The target is an LppP/LprE family lipoprotein from an unclassified Nocardia, possibly just one domain of it.

Target sequence: MTTNPAPVGSGHGLCFDLNSGLANSAIKSLAPTTNGGWNNPFASNDPISAGCDGVLSWMTVESGNIHPYIHILFFTNGTYLGTATSNPYPYTEITGKTTNTVTAQYKWTKANDALCCPSGGPSNVTFTLSGGKVVAKGQFPPSN

Starting nanobody (VHH), numbered sequentially along the chain: EVQLVESGGGLVQAGGSLRLSCVASGIINSYKRMAWYRQPPGNERDWVATISDDQSNYADSVKGRFTVSRDNAKNTLYLQMNSLEPEDTATYYCWDGFNDIWGQGTLVTVSS

Predicted complex (target, then binder):
């Protein structure tokens, strides 16, 4: 019988611990913000007891006040895999996961929308851990 | 369309406790980010707490005194407020950030 050591960045019974040095290093790697930094982290909660091999872990952080911009960060087995998108977006929500997938929804404002009331989307995006990388399927908010 | 209705506010002495409720008219999934904000008289809305799944984050001013929770079966968000101080006097709002929907607010007054 073999036992696998807990992955780097694990803790509190989870494959990915948002209080870990791995999480902190990933946040520090994000582009700076003028809105008081990247705050208010949330993360996936896959248990170590179910195994961490092939698990796609996520963390969200936000910047700003009422309509915060959100980055989604991905991890597997102690490795930071980068962000879901190069730019953060407002109106972003994690909607679910399986072992190797994470789903999110995005909304966006269109030309005449008030900030309260984005009429773009919702668009569903599925992120899949494949070959040590994150592969996205779905439409991100349009650049313009 | 989701509607949010807060309740449980009132007048309380310093050191006292209140539990606020926020009932949603639509289904709240476990990953939905829900938050409490407060607006002190004559001031802007300040963030109080956010919950997603079983994780919560708090403003420094309320850490250790306030607890956010939810009951997904009842589509209800709670804010348990302990050790209340006069500076906690405010109208408290719940917020669905993804849909940018606010409740009507419930007033909490903490007297010294």
């Amino acid at each position: 019988m073999t036992t696998n050591p807990a992955p780097v960045g694990s803790g509190h019974g989870l494959c990915f611990d948002l209080n870990s040095g791995l999480a902190n290093s990933a946040i520090k790697s994000l582009a700076p913000t003028t809105n008081g930094g990247w705050n208010n982290p949330f993360a996936s909660n896959d248990p170590i007891s179910a195994g961490c091999d092939g698990v796609l872990s996520w963390m969200t952080v936000e910047s700003g006040n009422i309509h915060p911009y959100i980055h989604i960060l991905f991890f597997t087995n102690g490795t930071y895999l980068g962000t879901a998108t190069s730019n953060p977006y407002p109106y972003t929500e994690i909607t679910g996961k399986t072992t190797n997938t994470v789903t999110a929804q995005y909304k966006w404002t269109k030309a005449n929308d008030a900030l309260c009331c984005p009429s773009g989307g919702p668009s569903n995006v599925t992120f899949t851990l494949s070959g040590g990388k994150v592969v996205a399927k779905g439409q991100f908010p349009p650049s313009n | 369309e989701v509607q949010l209705v807060e309740s449980g506010g009132g007048l309380v002495q310093a050191g006292g406790s209140l539990r606020l409720s926020c009932v949603a008219s639509g289904i709240i999934n476990s990953y939905k980010r829900m938050a409490w904000y407060r607006q002190p008289p004559g001031n802007e809305r300040d963030w109080v707490a956010t919950i997603s799944d079983d994780q919560s984050n708090y403003a420094d001013s309320v850490k250790g005194r306030f607890t956010v929770s939810r009951d997904n079966a009842k589509n209800t968000l709670y804010l348990q407020m302990n050790s209340l101080e006069p500076e906690d006097t405010a109208t408290y709002y719940c917020w669905d950030g993804f849909n940018d929907i606010w409740g009507q607010g419930t007033l909490v007054t903490v007297s010294s």

All structures and binding outcomes here are computed predictions, not measurements.

## Round 1: Arg33

What does Arg33Leu do in the binder's CDR1?

Result: A large predicted loss. Arg33 forms a salt bridge with target Glu62 and rests against target Phe42. Leucine cannot pair with an acid, a likely cause, though the variant has no reliable pose to inspect.

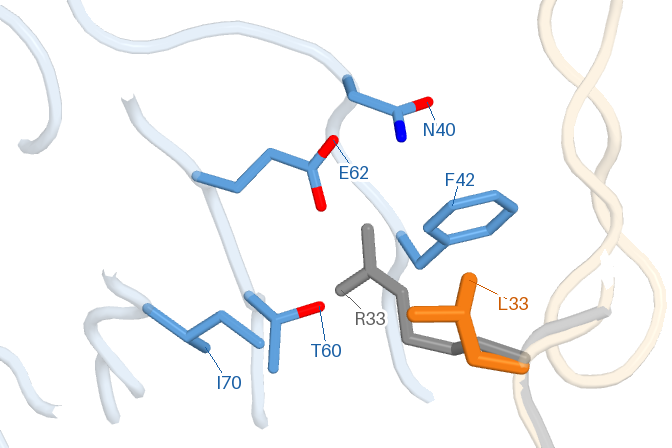
Arg33Leu overlaid on the earlier pose near Phe42 and Glu62, with the old side chain gray, the new one orange and target residues blue. Dashes in these pictures mark polar contacts in a single prediction; a bond that most other predictions lack is treated as absent in the text.

## Round 2: Gln55

How does Gln55Phe fare in CDR2?

Result: The calculation strongly disfavors it. Gln55 lies against target Phe42 and hydrogen-bonds to the backbone of target Ala43. A phenyl ring cannot make that bond, which may be why no convincing complex emerges.

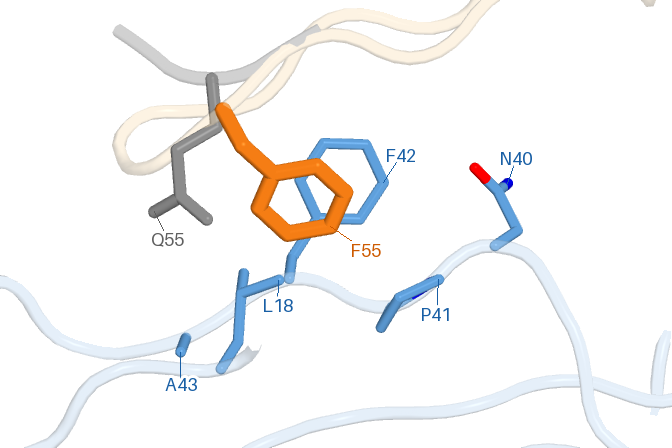
Gln55Phe overlaid on the earlier pose, beside target Phe42 and Ala43.

## Round 3: Asn29, Ser30 and Asp54

What happens with Asn29Phe and Ser30Gly in CDR1, plus Asp54Gly in CDR2?

Result: Predicted affinity is lower. Asn29 only grazes target Glu93, Asp54 only grazes target Asn45, and Ser30 has no steady partner. These sparse contacts do not explain the loss, and the variant's placement is uncertain.

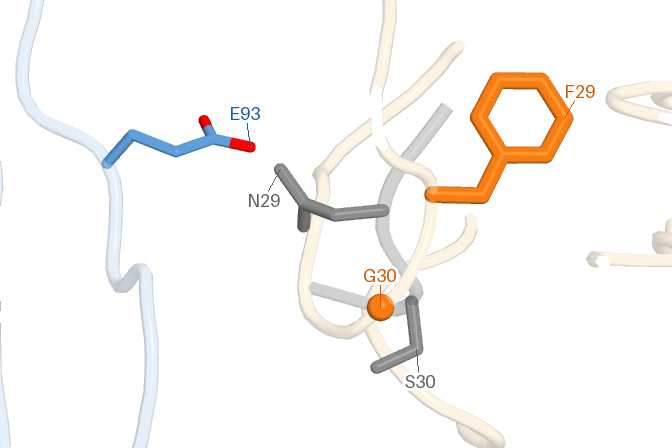
Asn29Phe and Ser30Gly, shown with target Glu93.

## Round 4: Thr50

Does Thr50Val in CDR2 make a difference?

Result: It is far inferior by the score, with no dependable pose. Thr50 sits against target Phe42. Valine has nearly the same shape but swaps a hydroxyl for a methyl, so the polar group may matter.

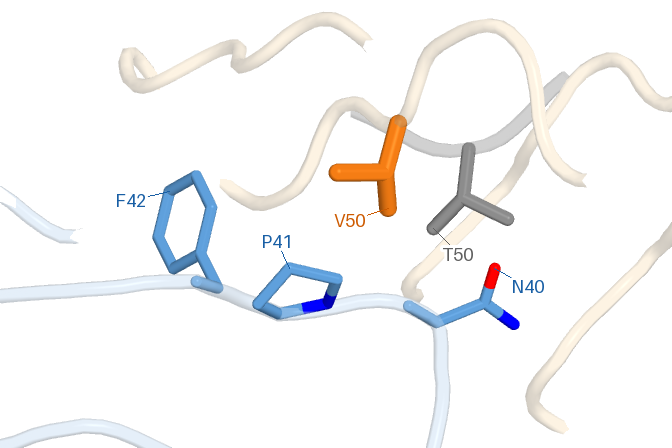
Thr50Val near target Asn40, Pro41 and Phe42.

## Round 5: Ser52

What follows from Ser52Gly, also in CDR2?

Result: The edit is predicted to be strongly deleterious. Ser52 touches target Phe42. Glycine removes that side chain and can loosen the loop, either of which could explain why the binder no longer docks convincingly.

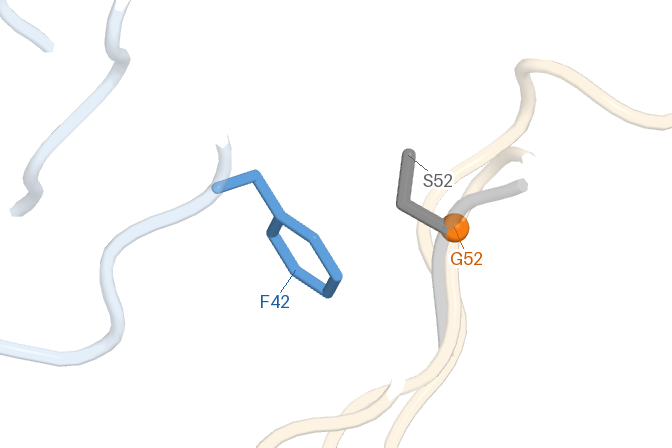
Ser52Gly beside target Phe42.

## Round 6: Asn57

How does the calculation rate Asn57Tyr in CDR2?

Result: Predicted affinity is much lower. Asn57 nestles against target Asn40, hydrogen-bonding to it and to the backbone of target Pro41. Tyrosine probably cannot mimic that compact amide, though its own position is unresolved.

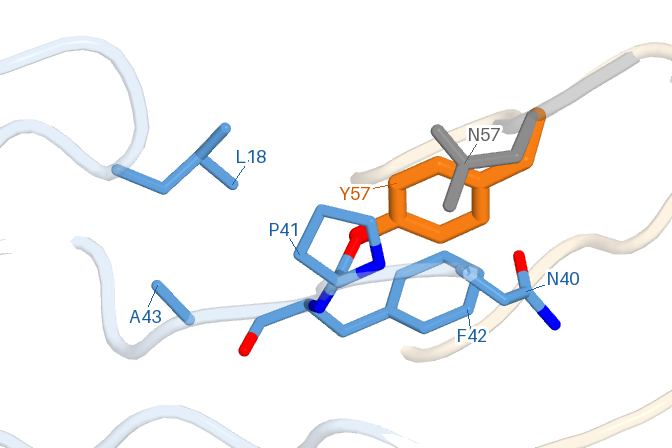
Asn57Tyr overlaid on the earlier pose, near target Asn40 and Pro41.

## Round 7: Gln55

What about Gln55Asp?

Result: A large predicted loss, without a trustworthy pose. Aspartate is shorter than glutamine, negatively charged and unable to donate a hydrogen bond. Together with round 2, this suggests that the target's Phe42 and Ala43 suit a neutral amide with some reach.

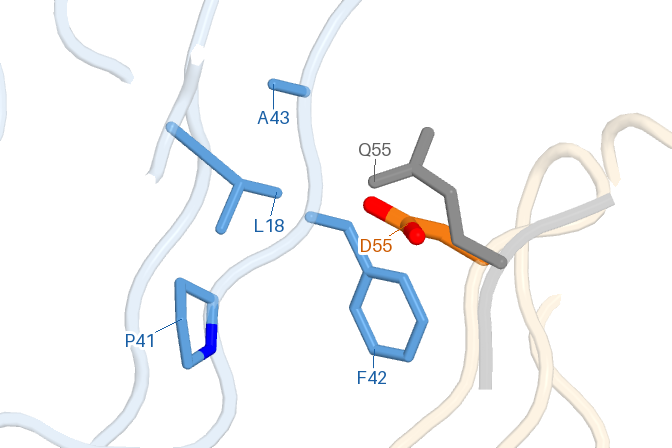
Gln55Asp overlaid on the earlier pose, beside target Phe42 and Ala43.

## Round 8: Ser52

What does Ser52Ile do?

Result: A predicted gain, and this design replaces the start as the running best. Like serine, isoleucine contacts target Phe42, but it offers the ring more nonpolar surface, a plausible benefit given glycine's loss. Binder Arg33 leaves Phe42 and gains a backbone hydrogen bond to target Glu93, while framework Trp47 settles against target Asn40.

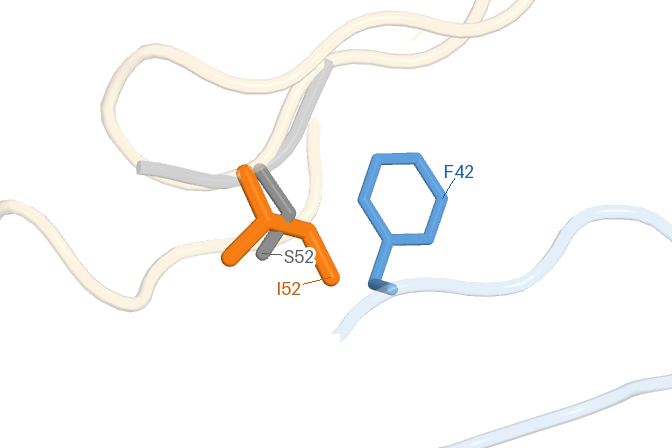
Ser52Ile beside target Phe42.

## Round 9: Tyr31, Lys32 and Ile52

How do Tyr31Phe, Lys32Arg and Ile52Ala fare together?

Result: The set is strongly disfavored by the calculation. In the running best, Tyr31 lies across the target's strand residues Trp58, Ile94, Thr95 and Gly96, Lys32 pairs with target Glu93, and Ile52 covers target Phe42. The edits remove a hydroxyl, reshape a positive group and shrink a hydrophobe. No clear pose results, and no single edit can be blamed.

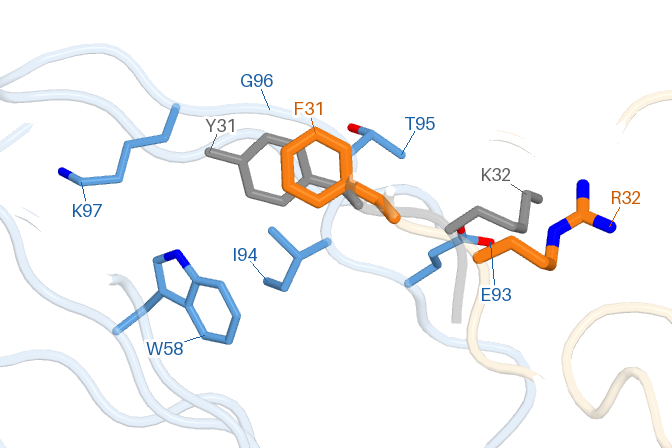
Tyr31Phe and Lys32Arg near target Trp58 and Glu93 through Lys97.

## Round 10: Arg33

What is the effect of Arg33Asp?

Result: Predicted affinity falls sharply. Arg33 holds a salt bridge to target Glu62, and its backbone bonds to target Glu93. Aspartate would put a negative charge near both acids, so repulsion is a reasonable guess, although the complex cannot be modelled with confidence.

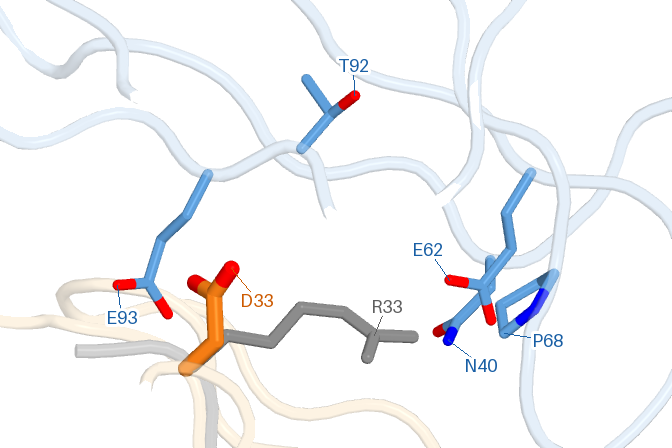
Arg33Asp overlaid on the earlier pose, near target Glu62 and Glu93.

## Round 11: Gly97

How does Gly97Tyr play out in CDR3?

Result: A large predicted gain, carried forward into the running best. Glycine merely brushes target Tyr91. Tyrosine contacts target Pro68, Ile70, Tyr91 and Thr92, and hydrogen-bonds to the backbone at Pro68, Tyr91 and Thr92. It appears to fill vacant space with both a ring and a polar tip. Binder Tyr31 gives up target Trp58, and binder Phe98 gives up Thr92.

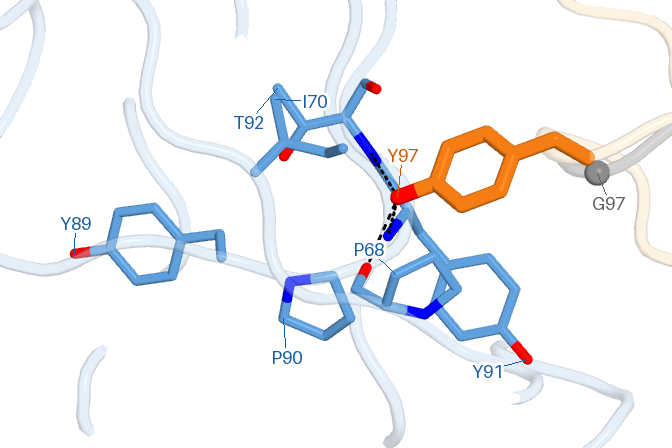
Gly97Tyr among target Pro68, Ile70, Tyr91 and Thr92.

## Round 12: Lys32, Ser56 and Tyr97

What comes of combining Lys32Arg, Ser56Asn and Tyr97Trp?

Result: The variant is far inferior by the score and has no credible pose. Ser56 scarcely meets target Phe42, whereas Lys32 pairs with target Glu93 and Tyr97 fits beside target Pro68. Tryptophan is bulkier and lacks the hydroxyl, but Lys32Arg also featured in round 9's loss, so the cause stays open.

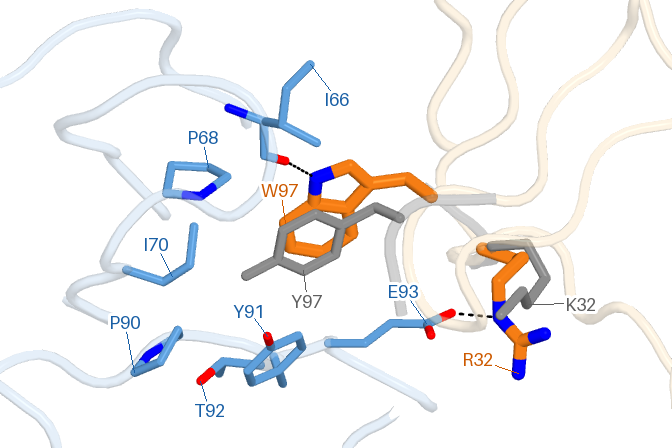
Tyr97Trp and Lys32Arg near target Pro68, Tyr91 and Glu93.

## Round 13: Arg33

What happens with Arg33Lys?

Result: It is predicted to be deleterious. Lysine keeps the salt bridge to target Glu62 and the backbone bond to target Glu93, and adds contact with target Phe42. Binder Phe98 and Trp102 also gain contacts, but Tyr97 loses target Ile70 and its bonds to the Pro68 and Tyr91 backbone. Charge alone seems insufficient here, and arginine's shape may help seat the binder.

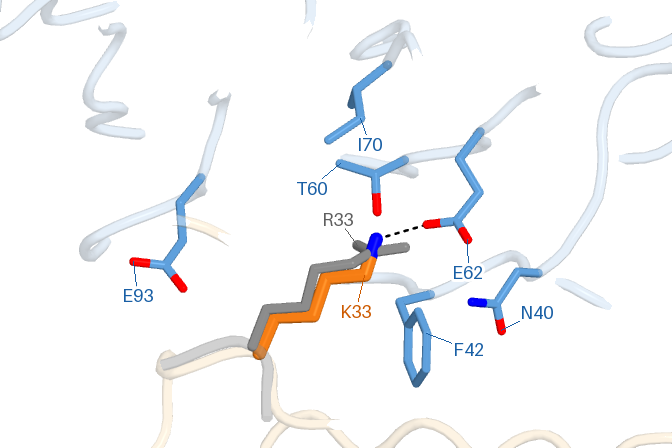
Arg33Lys near target Phe42, Glu62 and Glu93.

## Round 14: Ile51

Does Ile51Val in CDR2 change anything?

Result: It is predicted to be neutral, so the running best keeps isoleucine. Both side chains only skim target Phe42, and trimming one carbon probably costs the interface little.

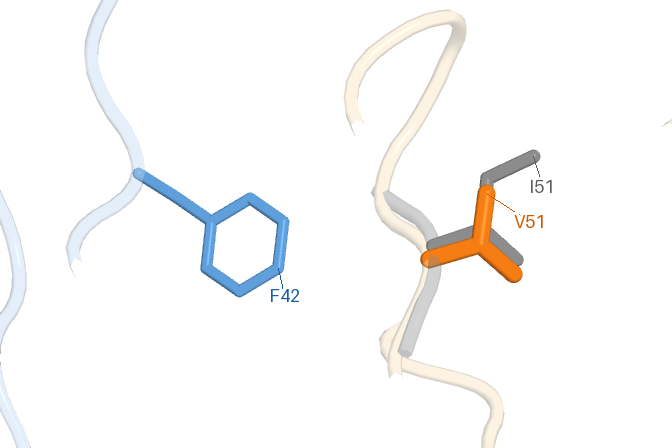
Ile51Val, shown with target Phe42.

## Round 15: Asn57

How does Asn57Tyr fare now that Ile52 and Tyr97 are present?

Result: The calculation again disfavors it heavily, leaving the pose uncertain. Asn57 now touches target Phe42 while keeping its bonds to target Asn40 and Pro41. The same loss in two backgrounds suggests that this loop cannot accommodate the larger ring.

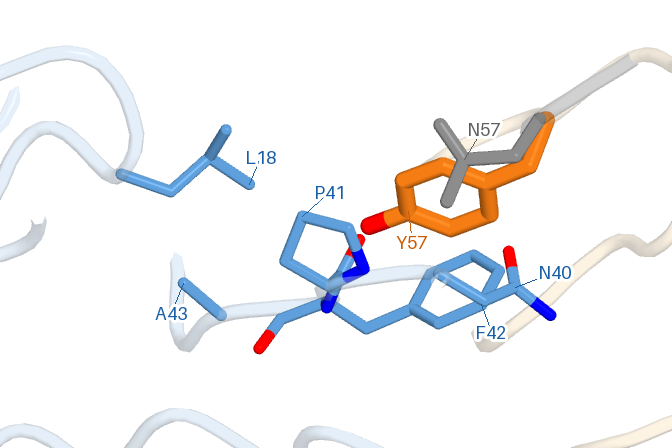
Asn57Tyr overlaid on the earlier pose, near target Asn40, Pro41 and Phe42.

## Round 16: Ile51, Asp53 and Asp100

What do Ile51Gln and Asp53Gly in CDR2 do alongside Asp100Ser in CDR3?

Result: Predicted affinity is higher, and all three join the running best. Gln51 remains marginal to target Phe42, Gly53 drops aspartate's hydrogen bond to target Asn45, and Ser100 keeps the contact with target Cys116. Binder Tyr37 now reaches target Ile66, while binder Trp95 bonds to that residue's backbone and meets target His67. Binder Thr50 and Asn57 lose their bonds to target Asn40, and Tyr97 loses its bond to target Pro68. Shedding two negative charges may help near the target's acids, but no edit is isolated.

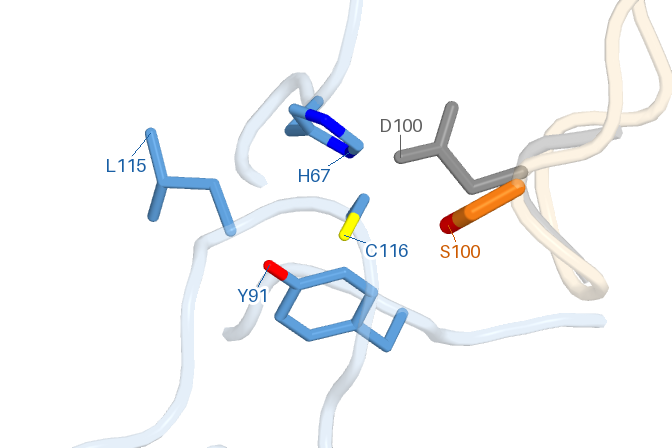
Asp100Ser near target His67 and Cys116.

## Round 17: Lys32

What is the outcome of Lys32Gln in CDR1?

Result: A large predicted loss, so lysine stays. Glutamine still lies against target Glu93 but cannot form the salt bridge, which is the likely cause. Binder Asn57 regains its bond to target Asn40, and binder Phe98 loses touch with target Pro122.

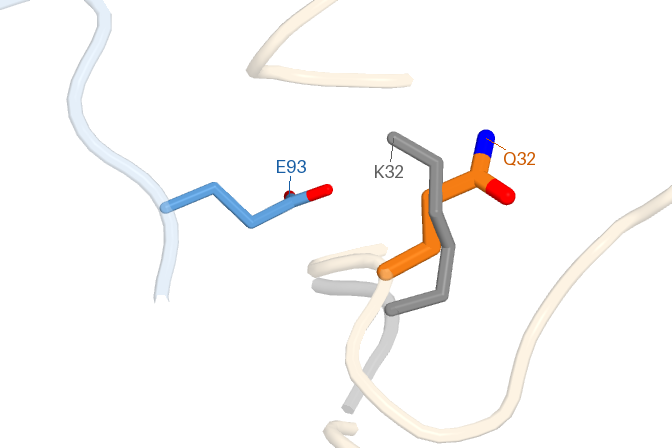
Lys32Gln beside target Glu93.

## What this target wants

The best design overall comes from round 16 and carries Ile51Gln, Ser52Ile, Asp53Gly, Gly97Tyr and Asp100Ser. It is far superior to the start by the score, with a confidently modelled interface.

Final sequence: EVQLVESGGGLVQAGGSLRLSCVASGIINSYKRMAWYRQPPGNERDWVATQIGDQSNYADSVKGRFTVSRDNAKNTLYLQMNSLEPEDTATYYCWDYFNSIWGQGTLVTVSS

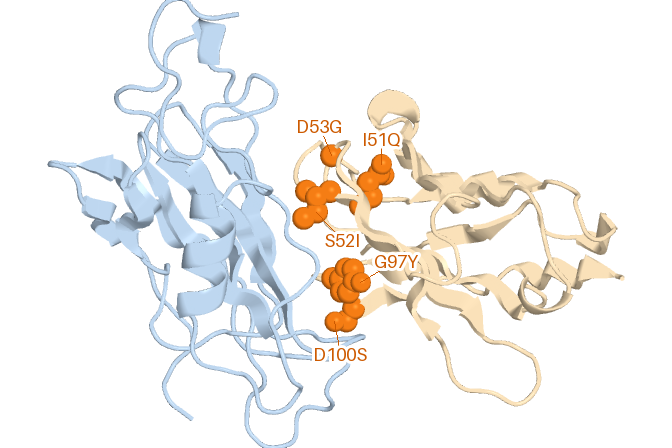
The final complex, with the target pale blue, the binder pale orange and side chains that differ from the start as orange spheres.

The predictions favor positive charge in CDR1, with Lys32 facing target Glu93 and Arg33 facing target Glu62. Around the target's Phe42 loop, they favor a hydrophobic isoleucine at binder position 52, supported by polar Thr50, Gln55 and Asn57.

In CDR3, tyrosine at 97 brings the largest predicted gain. In the final model it rests on target Ile66 and Pro68 without its earlier hydrogen bonds, so filling that space may matter most. Other binder aromatics complete the interface, though none is tested alone: Tyr31 on the target's Ile94 strand, Phe98 by target Tyr91 and Lys107, and Tyr37, Trp95 and Trp102 around target Ile66.

The calculations argue against removing the charge at 32, replacing Arg33 even with lysine, or stripping the side chain from 52. They also disfavor trading the polar residues at 50, 55 and 57 for hydrophobic or aromatic ones, or putting aspartate at 55.